The starting design is a 76-residue minibinder, modelled against the ribonuclease VapC from Actinomycetes. Everything said here about binding comes from computed structures and computed outcomes, not from measurement.

Target sequence: MIYLDSCALVKLIVREKETDALVAFLEARPEQRHVTSELAITEVARVIRRGRCGPQGQALLDEPTFTRLLQAAEKRLDATDQLAVDTTVLKAAGALEEFNIRSLDAIHLASALVLGPSLTSFVTYDDRLRQHAENRGLQATSPS

Starting binder sequence: MLRFRGRPPDEAAYRRYQRFVLRNLVEATDALLEIAEYRVRGDRPPSARAREFERRFGPFFAGSLAALEEALRRQR

Computed backbone of the complex, before any changes:
Amino acid sequence: MIYLDSCALVKLIVREKETDALVAFLEARPEQRHVTSELAITEVARVIRRGRCGPQGQALLDEPTFTRLLQAAEKRLDATDQLAVDTTVLKAAGALEEFNIRSLDAIHLASALVLGPSLTSFVTYDDRLRQHAENRGLQATSPS
Amino acid sequence: MLRFRGRPPDEAAYRRYQRFVLRNLVEATDALLEIAEYRVRGDRPPSARAREFERRFGPFFAGSLAALEEALRRQR
């Protein structure tokens, strides 16, 4: 399995400079399931909604374009297995020894750890989360 | 036991959908917008590619098409 955090999923919804490398990485591993946390439903939607308006509240996207992005996000998530944020995951996240890990990052890391040896890659573009994942022995990567 | 949310019952269809979405998501949603624009405004017929997309993958995107039509109606 390949774990994709919300940042990686956004690069598969909105074309960014890393998108082609990420797509190539995933296509090179066609037998690997794509997996994320159930949190990604919220996190991806929040990124798209924050991107609709500029910092002064000006509309950057018209309603059909914004609706298109929300629909693209839904379809990306439908193509990605979503690990439930249940008591097992929550207890594992709460037990992580990393002193300064943020709660959402702890849930992503715990989700990846509870998936076990079937997880062959942990994909993130957050430098702090990548370092935490590497420290736990995950094969963390940021294809670019 | 690990619990995953909301998998389709047909694994082969799910895998075909996953491979399609990986390479074609932007193009697929552009095709839906093209179809929705024609249904609401009637200005330009959808391209052959957009019609082929709708024929092949329409069941996966039916709700998306309705949402785009509604968004276009709110503009006009």

The binder has an N-terminal loop followed by three helices. The loop runs along target residues 81 to 84, making backbone hydrogen bonds and setting the binder's L2 and F4 against a nonpolar patch that includes target L83 and L115. The first helix crosses the target surface around A72, R76 and A79, with salt bridges to target R33, E27 and R68. The end of the second helix meets target K75, and the third lies along target E63 to Q71.

Each candidate is made from, and compared with, the best design so far, called the reference. Substitutions always name binder residues.

## Candidate 1: R15→Q, R74→L, Q75→L

R15, in the first helix, only grazes target E31. In the third helix, R74 forms a salt bridge with target E63 and Q75 rests against target P64.

This combination is computed to be strongly unfavorable, and the reference stands. The candidate has no reliable placement on the target, so its contacts cannot be read. Leucine cannot replace the charge pairing with E63, which may contribute, but the three substitutions are not separated.

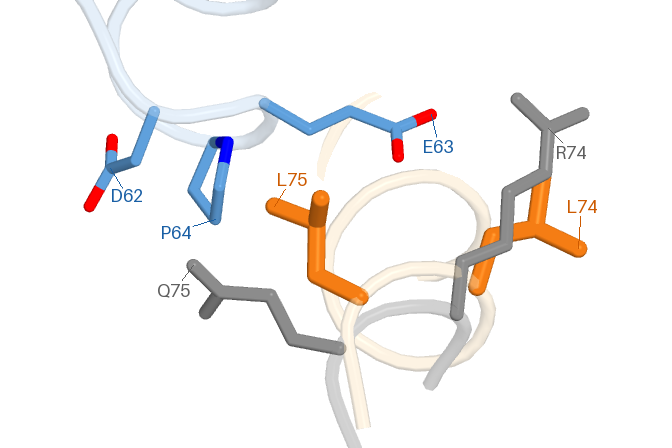
R74→L and Q75→L, overlaid on the earlier pose near target D62, E63 and P64, with old side chains in gray, new ones in orange and target residues in blue. Here and below, any dashes link polar atoms that lie close in one sampled model; a bond that most other predictions lack is treated as absent in the text.

## Candidate 2: P8→S, F60→L

P8, in the N-terminal loop, has no lasting contact with the target. F60, in the second helix, hydrogen-bonds through its backbone to target K75.

The pair is computed to be favorable, and both substitutions enter the reference. S8 stays clear of the target, and L60 keeps the backbone bond, which needs no aromatic ring. Elsewhere, the binder's F4 gains contact with target Q82, while its R23 leaves target V23. These small shifts do not clearly explain the gain.

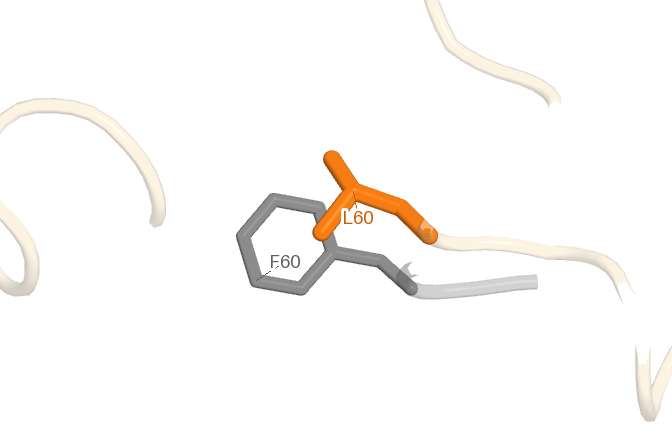
F60→L, with no target residue near enough to be drawn.

## Candidate 3: R3→Y, L68→T, L72→V

R3 makes a backbone-to-backbone hydrogen bond with target A84. In the third helix, L68 lies against target T67 and R68, and L72 against target P64.

The computed effect is strongly unfavorable, so the reference is unchanged. Y3 keeps the backbone bond and leans on A84. T68 hydrogen-bonds to target Q71 instead of touching its old partners, and V72 has no stable contact. The binder's Y17 also loses its hydrogen bond to the target K75 backbone. The shorter, β-branched side chains may reach less well and suit the helix less, though Y3 could share the blame.

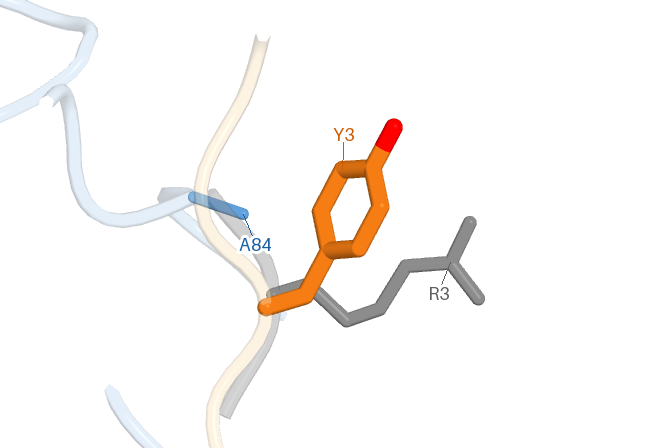
R3→Y beside target A84.

## Candidate 4: F4→L, Y14→L

F4 nestles among target V35, D81, Q82, L83 and L115. Y14, in the first helix, touches target R33 and A79 and hydrogen-bonds to the A79 backbone.

Replacing both rings is computed to be unfavorable, and neither substitution is kept. L4 touches only D81, and L14 merely brushes R33. The binder's neighboring R5 and R7 lose packing as well. Leucine probably fills the site at position 4 less well than phenylalanine, and at position 14 it has no hydroxyl to offer the target backbone.

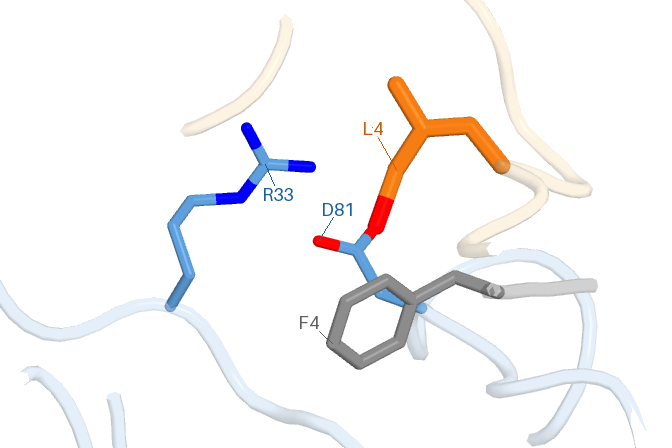
F4→L near target R33 and D81, with the old binder overlaid on the new pose.

## Candidate 5: A67→N, A71→K

Both alanines belong to the third helix, where A67 sits against target Q71 and A71 against target E63 and T67.

The reference stays, because this candidate is computed to be unfavorable. N67 makes only glancing contact with Q71. K71 touches P64 and T67 but forms no salt bridge with the nearby E63. The first helix shifts its contacts too, with the binder's V26 reaching target I13 and R15 and its Y17 losing the bond to target K75. Larger polar side chains may disturb a close approach that alanine allows.

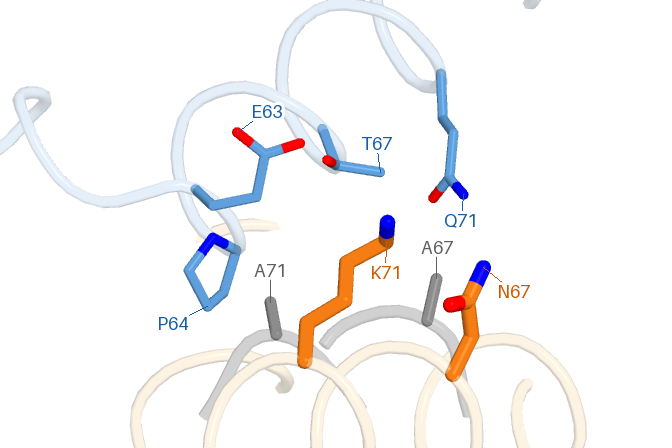
A67→N and A71→K near target E63, P64, T67 and Q71, with the old binder overlaid on the new pose.

## Candidate 6: V21→A, L25→T, A71→L

In the first helix, V21 contacts target R76 and A79, and L25 contacts target A72 and R76. A71 lies against target E63 and T67.

Together these are computed to be highly unfavorable and are dropped. No dependable binding arrangement emerges. Shrinking V21 and L25 plausibly removes nonpolar surface that covers A72 and the hydrocarbon stem of R76, although added bulk at position 71 could also matter.

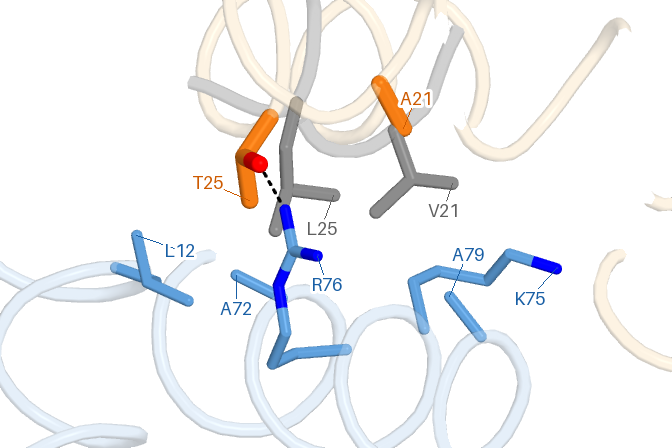
V21→A and L25→T among target L12, A72, K75, R76 and A79.

## Candidate 7: L2→F, E11→G

L2 lies on target L83 and L115. E11, early in the first helix, forms a salt bridge with target R33.

The result is computed to be strongly unfavorable, leaving the reference in place. F2 keeps both contacts and adds target V114, but the binder's F4 loses target L115, perhaps crowded by the new ring. G11 has no lasting contact. Glycine removes the charge pair and tends to loosen helices, so either substitution could be costly.

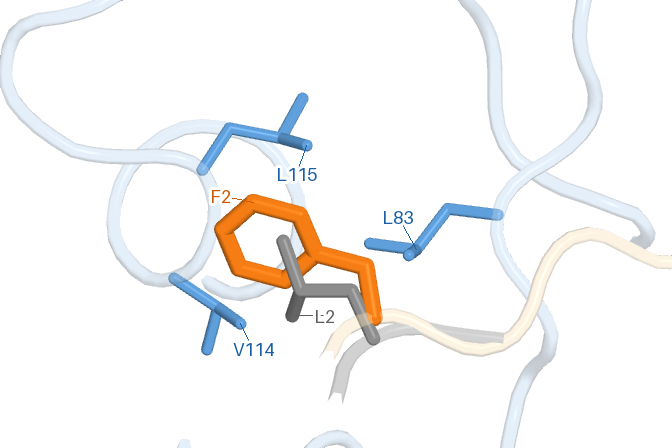
L2→F against target L83, V114 and L115.

## Candidate 8: A67→P, Q75→R

A67 touches target Q71. The binder's Q75 lies against target D62 and P64 and hydrogen-bonds to D62.

This pair is computed to be unfavorable and is not carried forward. P67 only skims target T67 and Q71. R75 keeps P64 but loses D62, despite their complementary charges. The binder's S64 trades its side-chain contacts with target Q71 for a backbone hydrogen bond. Proline may reshape this end of the third helix.

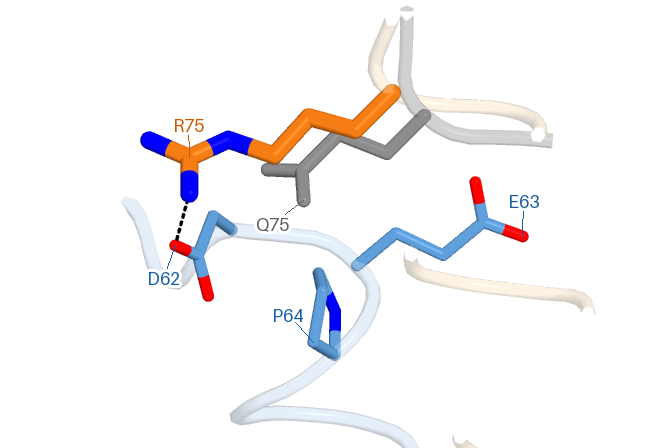
Q75→R near target D62, E63 and P64.

## Candidate 9: S47→P

S47, in the second helix, makes no persistent contact with the target.

This single substitution is computed to be favorable and joins the reference. P47 is also away from the interface, but the first helix settles differently. The binder's V26 now meets target L12, I13 and R15, while its R23 loses packing with target E27 and its T29 with target R68 and A72. The benefit appears indirect, perhaps because proline stiffens the backbone and influences how the helices sit.

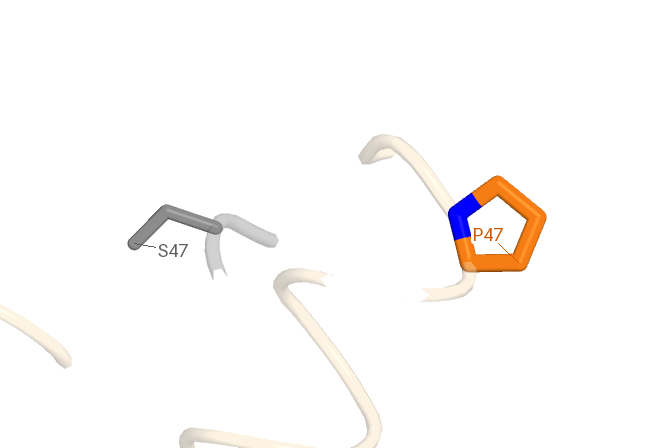
S47→P, with the old binder overlaid on the new pose and no target residue within drawing range.

## Candidate 10: Y17→D, L25→E

Y17 hydrogen-bonds to the target K75 backbone and lies over target D78 and A79. L25 sits among target I13, A72 and R76.

Introducing these acids is computed to be strongly unfavorable, and the reference holds. D17 loses the hydrogen bond and retains only a faint contact with A79. E25 keeps the same neighbors but makes no salt bridge with R76. Aspartate is probably too short, and may be repelled by D78, while glutamate brings a charge into a largely nonpolar contact.

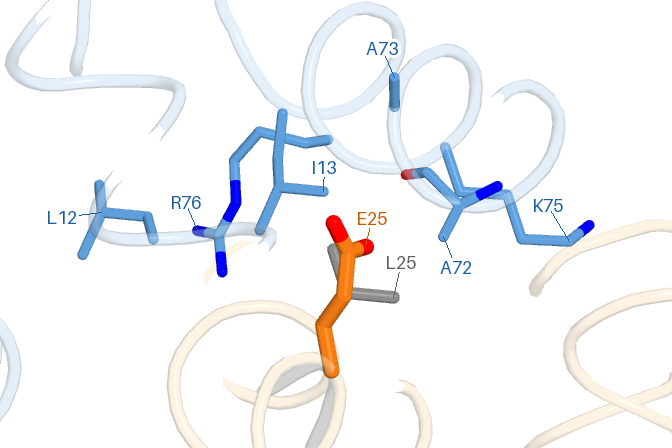
L25→E among target L12, I13, A72, A73, K75 and R76.

## Candidate 11: Q18→R, A50→L, S64→D

Q18, in the first helix, touches target H34 and hydrogen-bonds to its backbone. A50, in the second helix, has no regular target partner, and the loop residue S64 grazes target K75.

The set is computed to be about neutral, so the reference is retained. R18 hydrogen-bonds to the backbone of target P30 and Q32 and touches target H34 and A79. L50 remains out of contact. D64 makes a backbone hydrogen bond to target R68, while the binder's E54 loses its salt bridge to that residue. Gains and losses may cancel.

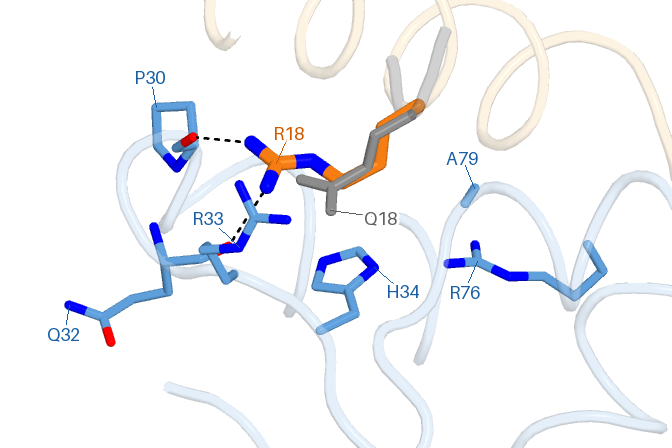
Q18→R near target P30, Q32, R33, H34, R76 and A79.

## Candidate 12: D30→I, F53→M

In the current reference, D30 of the first helix forms a salt bridge with target R15. F53, in the second helix, lightly touches target R68.

A large unfavorable change is computed, and both substitutions are discarded. The model cannot place this binder with confidence. Losing the charge partner of R15 is one plausible cause, and altered packing within the binder around position 53 is another.

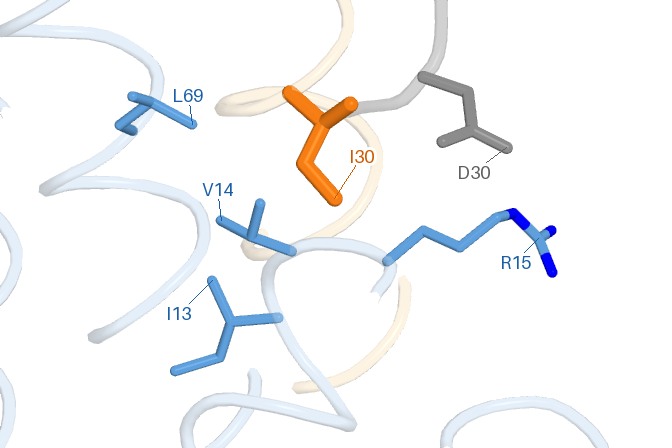
D30→I, overlaid on the earlier pose near target I13, V14, R15 and L69.

## Candidate 13: G6→N, Q18→R, L68→A

G6, in the N-terminal loop, has no stable target contact, and by this stage neither does L68. Q18 touches target H34 and bonds to its backbone.

All three pass into the reference, as the combination is computed to be favorable. N6 rests against target Q82 and hydrogen-bonds to the backbone of target T80 and Q82. R18 again bonds to the backbone of target P30 and Q32, and A68 stays off the target. The binder's R5 and Y14 gain hydrogen bonds to target Q82 and the H34 backbone, respectively.

Since Q18→R also appears in the neutral candidate 11, the new bonding by N6 is an attractive explanation, but no substitution here is tested alone.

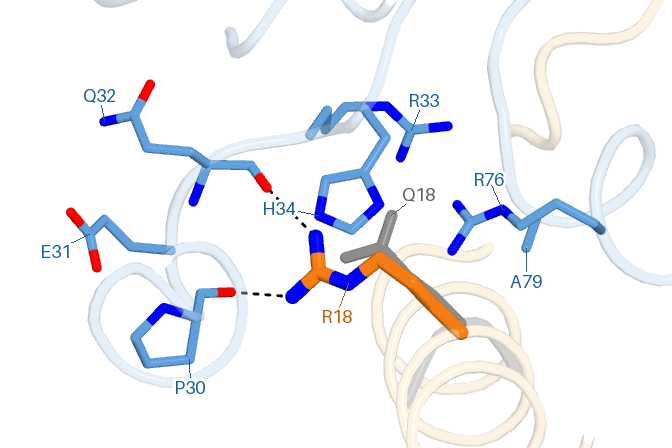
Q18→R beside target P30 to H34, R76 and A79.

## Candidate 14: F4→K

F4 still occupies the site formed by target V35, D81, Q82, L83 and L115.

Lysine here is computed to be unfavorable, so phenylalanine stays. K4 touches only D81, without a salt bridge. The loop also slips along the target: the binder's R3 and R5 lose their backbone bonds to target A84 and Q82, and its M1 takes over the bond to A84. Leucine in candidate 4 loses the same nonpolar contacts, which suggests that the ring anchors the loop.

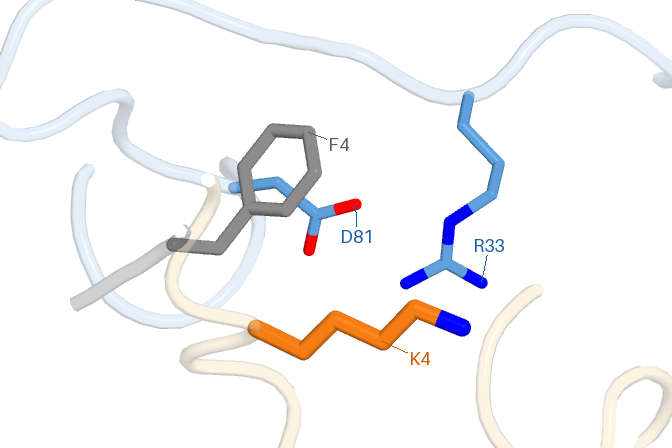
F4→K near target R33 and D81, with the old binder overlaid on the new pose.

## Candidate 15: R3→L, V26→D, F61→W

R3 bonds through its backbone to target A84. V26 sits among target L12, I13, R15 and T19, and F61, in the second helix, lies against target R68 and A72.

These substitutions are computed to be highly unfavorable, and none is adopted. The complex is too uncertain to yield contacts. Aspartate may be poorly tolerated beside L12 and I13, even with R15 close by, and tryptophan may be too large for its site. An effect of L3 cannot be excluded.

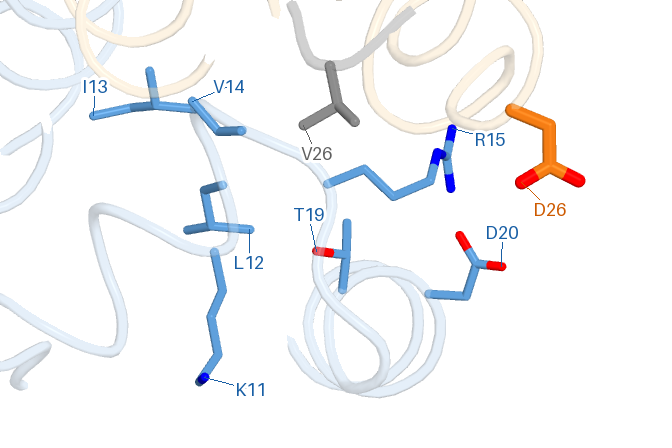
V26→D, overlaid on the earlier pose near target K11 to R15, T19 and D20.

## Candidate 16: Y17→L, V21→M, R39→S

All three positions are in the first helix. Y17 covers target K75, D78 and A79 and bonds to the K75 backbone, while V21 touches target R76. R39 forms a salt bridge with target D62 and a hydrogen bond with target T65.

The computed outcome is unfavorable, and the reference remains. L17 and S39 have no lasting contacts, and M21 touches K75 instead of R76. The binder's L22 also loses target V23 and E27. Like aspartate earlier, leucine seems unable to match the reach and hydroxyl of Y17, though the loss of R39 may matter as much.

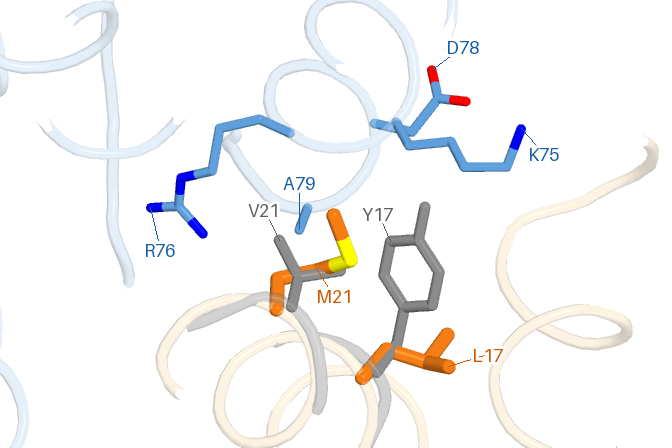
Y17→L and V21→M near target K75, R76, D78 and A79.

## The resulting design

The best design overall is candidate 13, which carries G6→N, P8→S, Q18→R, S47→P, F60→L and L68→A. Relative to the start it is computed to be strongly favorable, and its interface is predicted with confidence.

Final binder sequence: MLRFRNRSPDEAAYRRYRRFVLRNLVEATDALLEIAEYRVRGDRPPPARAREFERRFGPLFAGSLAAAEEALRRQR

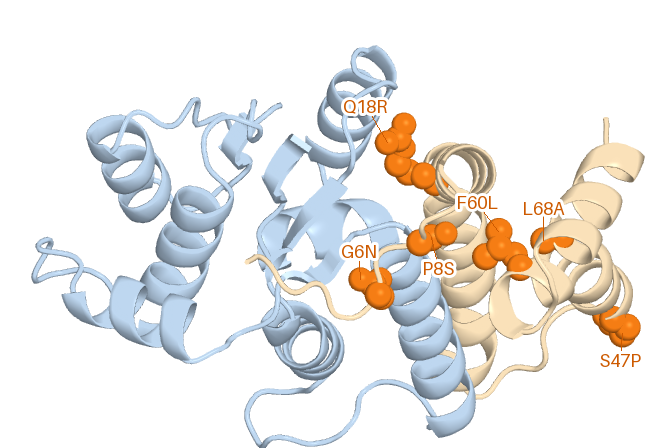
The whole final complex, with the target in pale blue, the binder in pale orange and side chains that differ from the start as orange spheres.

## What the predictions favor on this target

The predictions favor a loop that pairs its backbone with target Q82 and A84, held by phenylalanine at binder position 4 against target V35, L83 and L115. F4 is the best-supported side chain, since replacing it alone with lysine is computed to be unfavorable. The other side-chain preferences come from grouped substitutions and are less certain.

Along the first helix, the favored design offers long hydrogen-bond donors to exposed target backbone: Y14 to H34 and A79, Y17 to K75, and R18 to P30 and Q32. N6 does the same from the loop for target T80 and Q82. Nonpolar side chains at binder positions 21, 25 and 26 cover target L12, I13, A72 and the stem of R76, and the binder's F61 lies on target R68 and A72. Around these, the binder's E11, D30 and R39 pair with target R33, R15 and D62.

The predictions argue against replacing the aromatic residues at binder positions 4, 14 and 17, shrinking or charging the nonpolar face of the first helix, and removing those salt bridges. They also give no support for enlarging the alanines at positions 67 and 71. Positions away from the interface deserve attention, since S47→P alone is computed to be favorable without touching the target.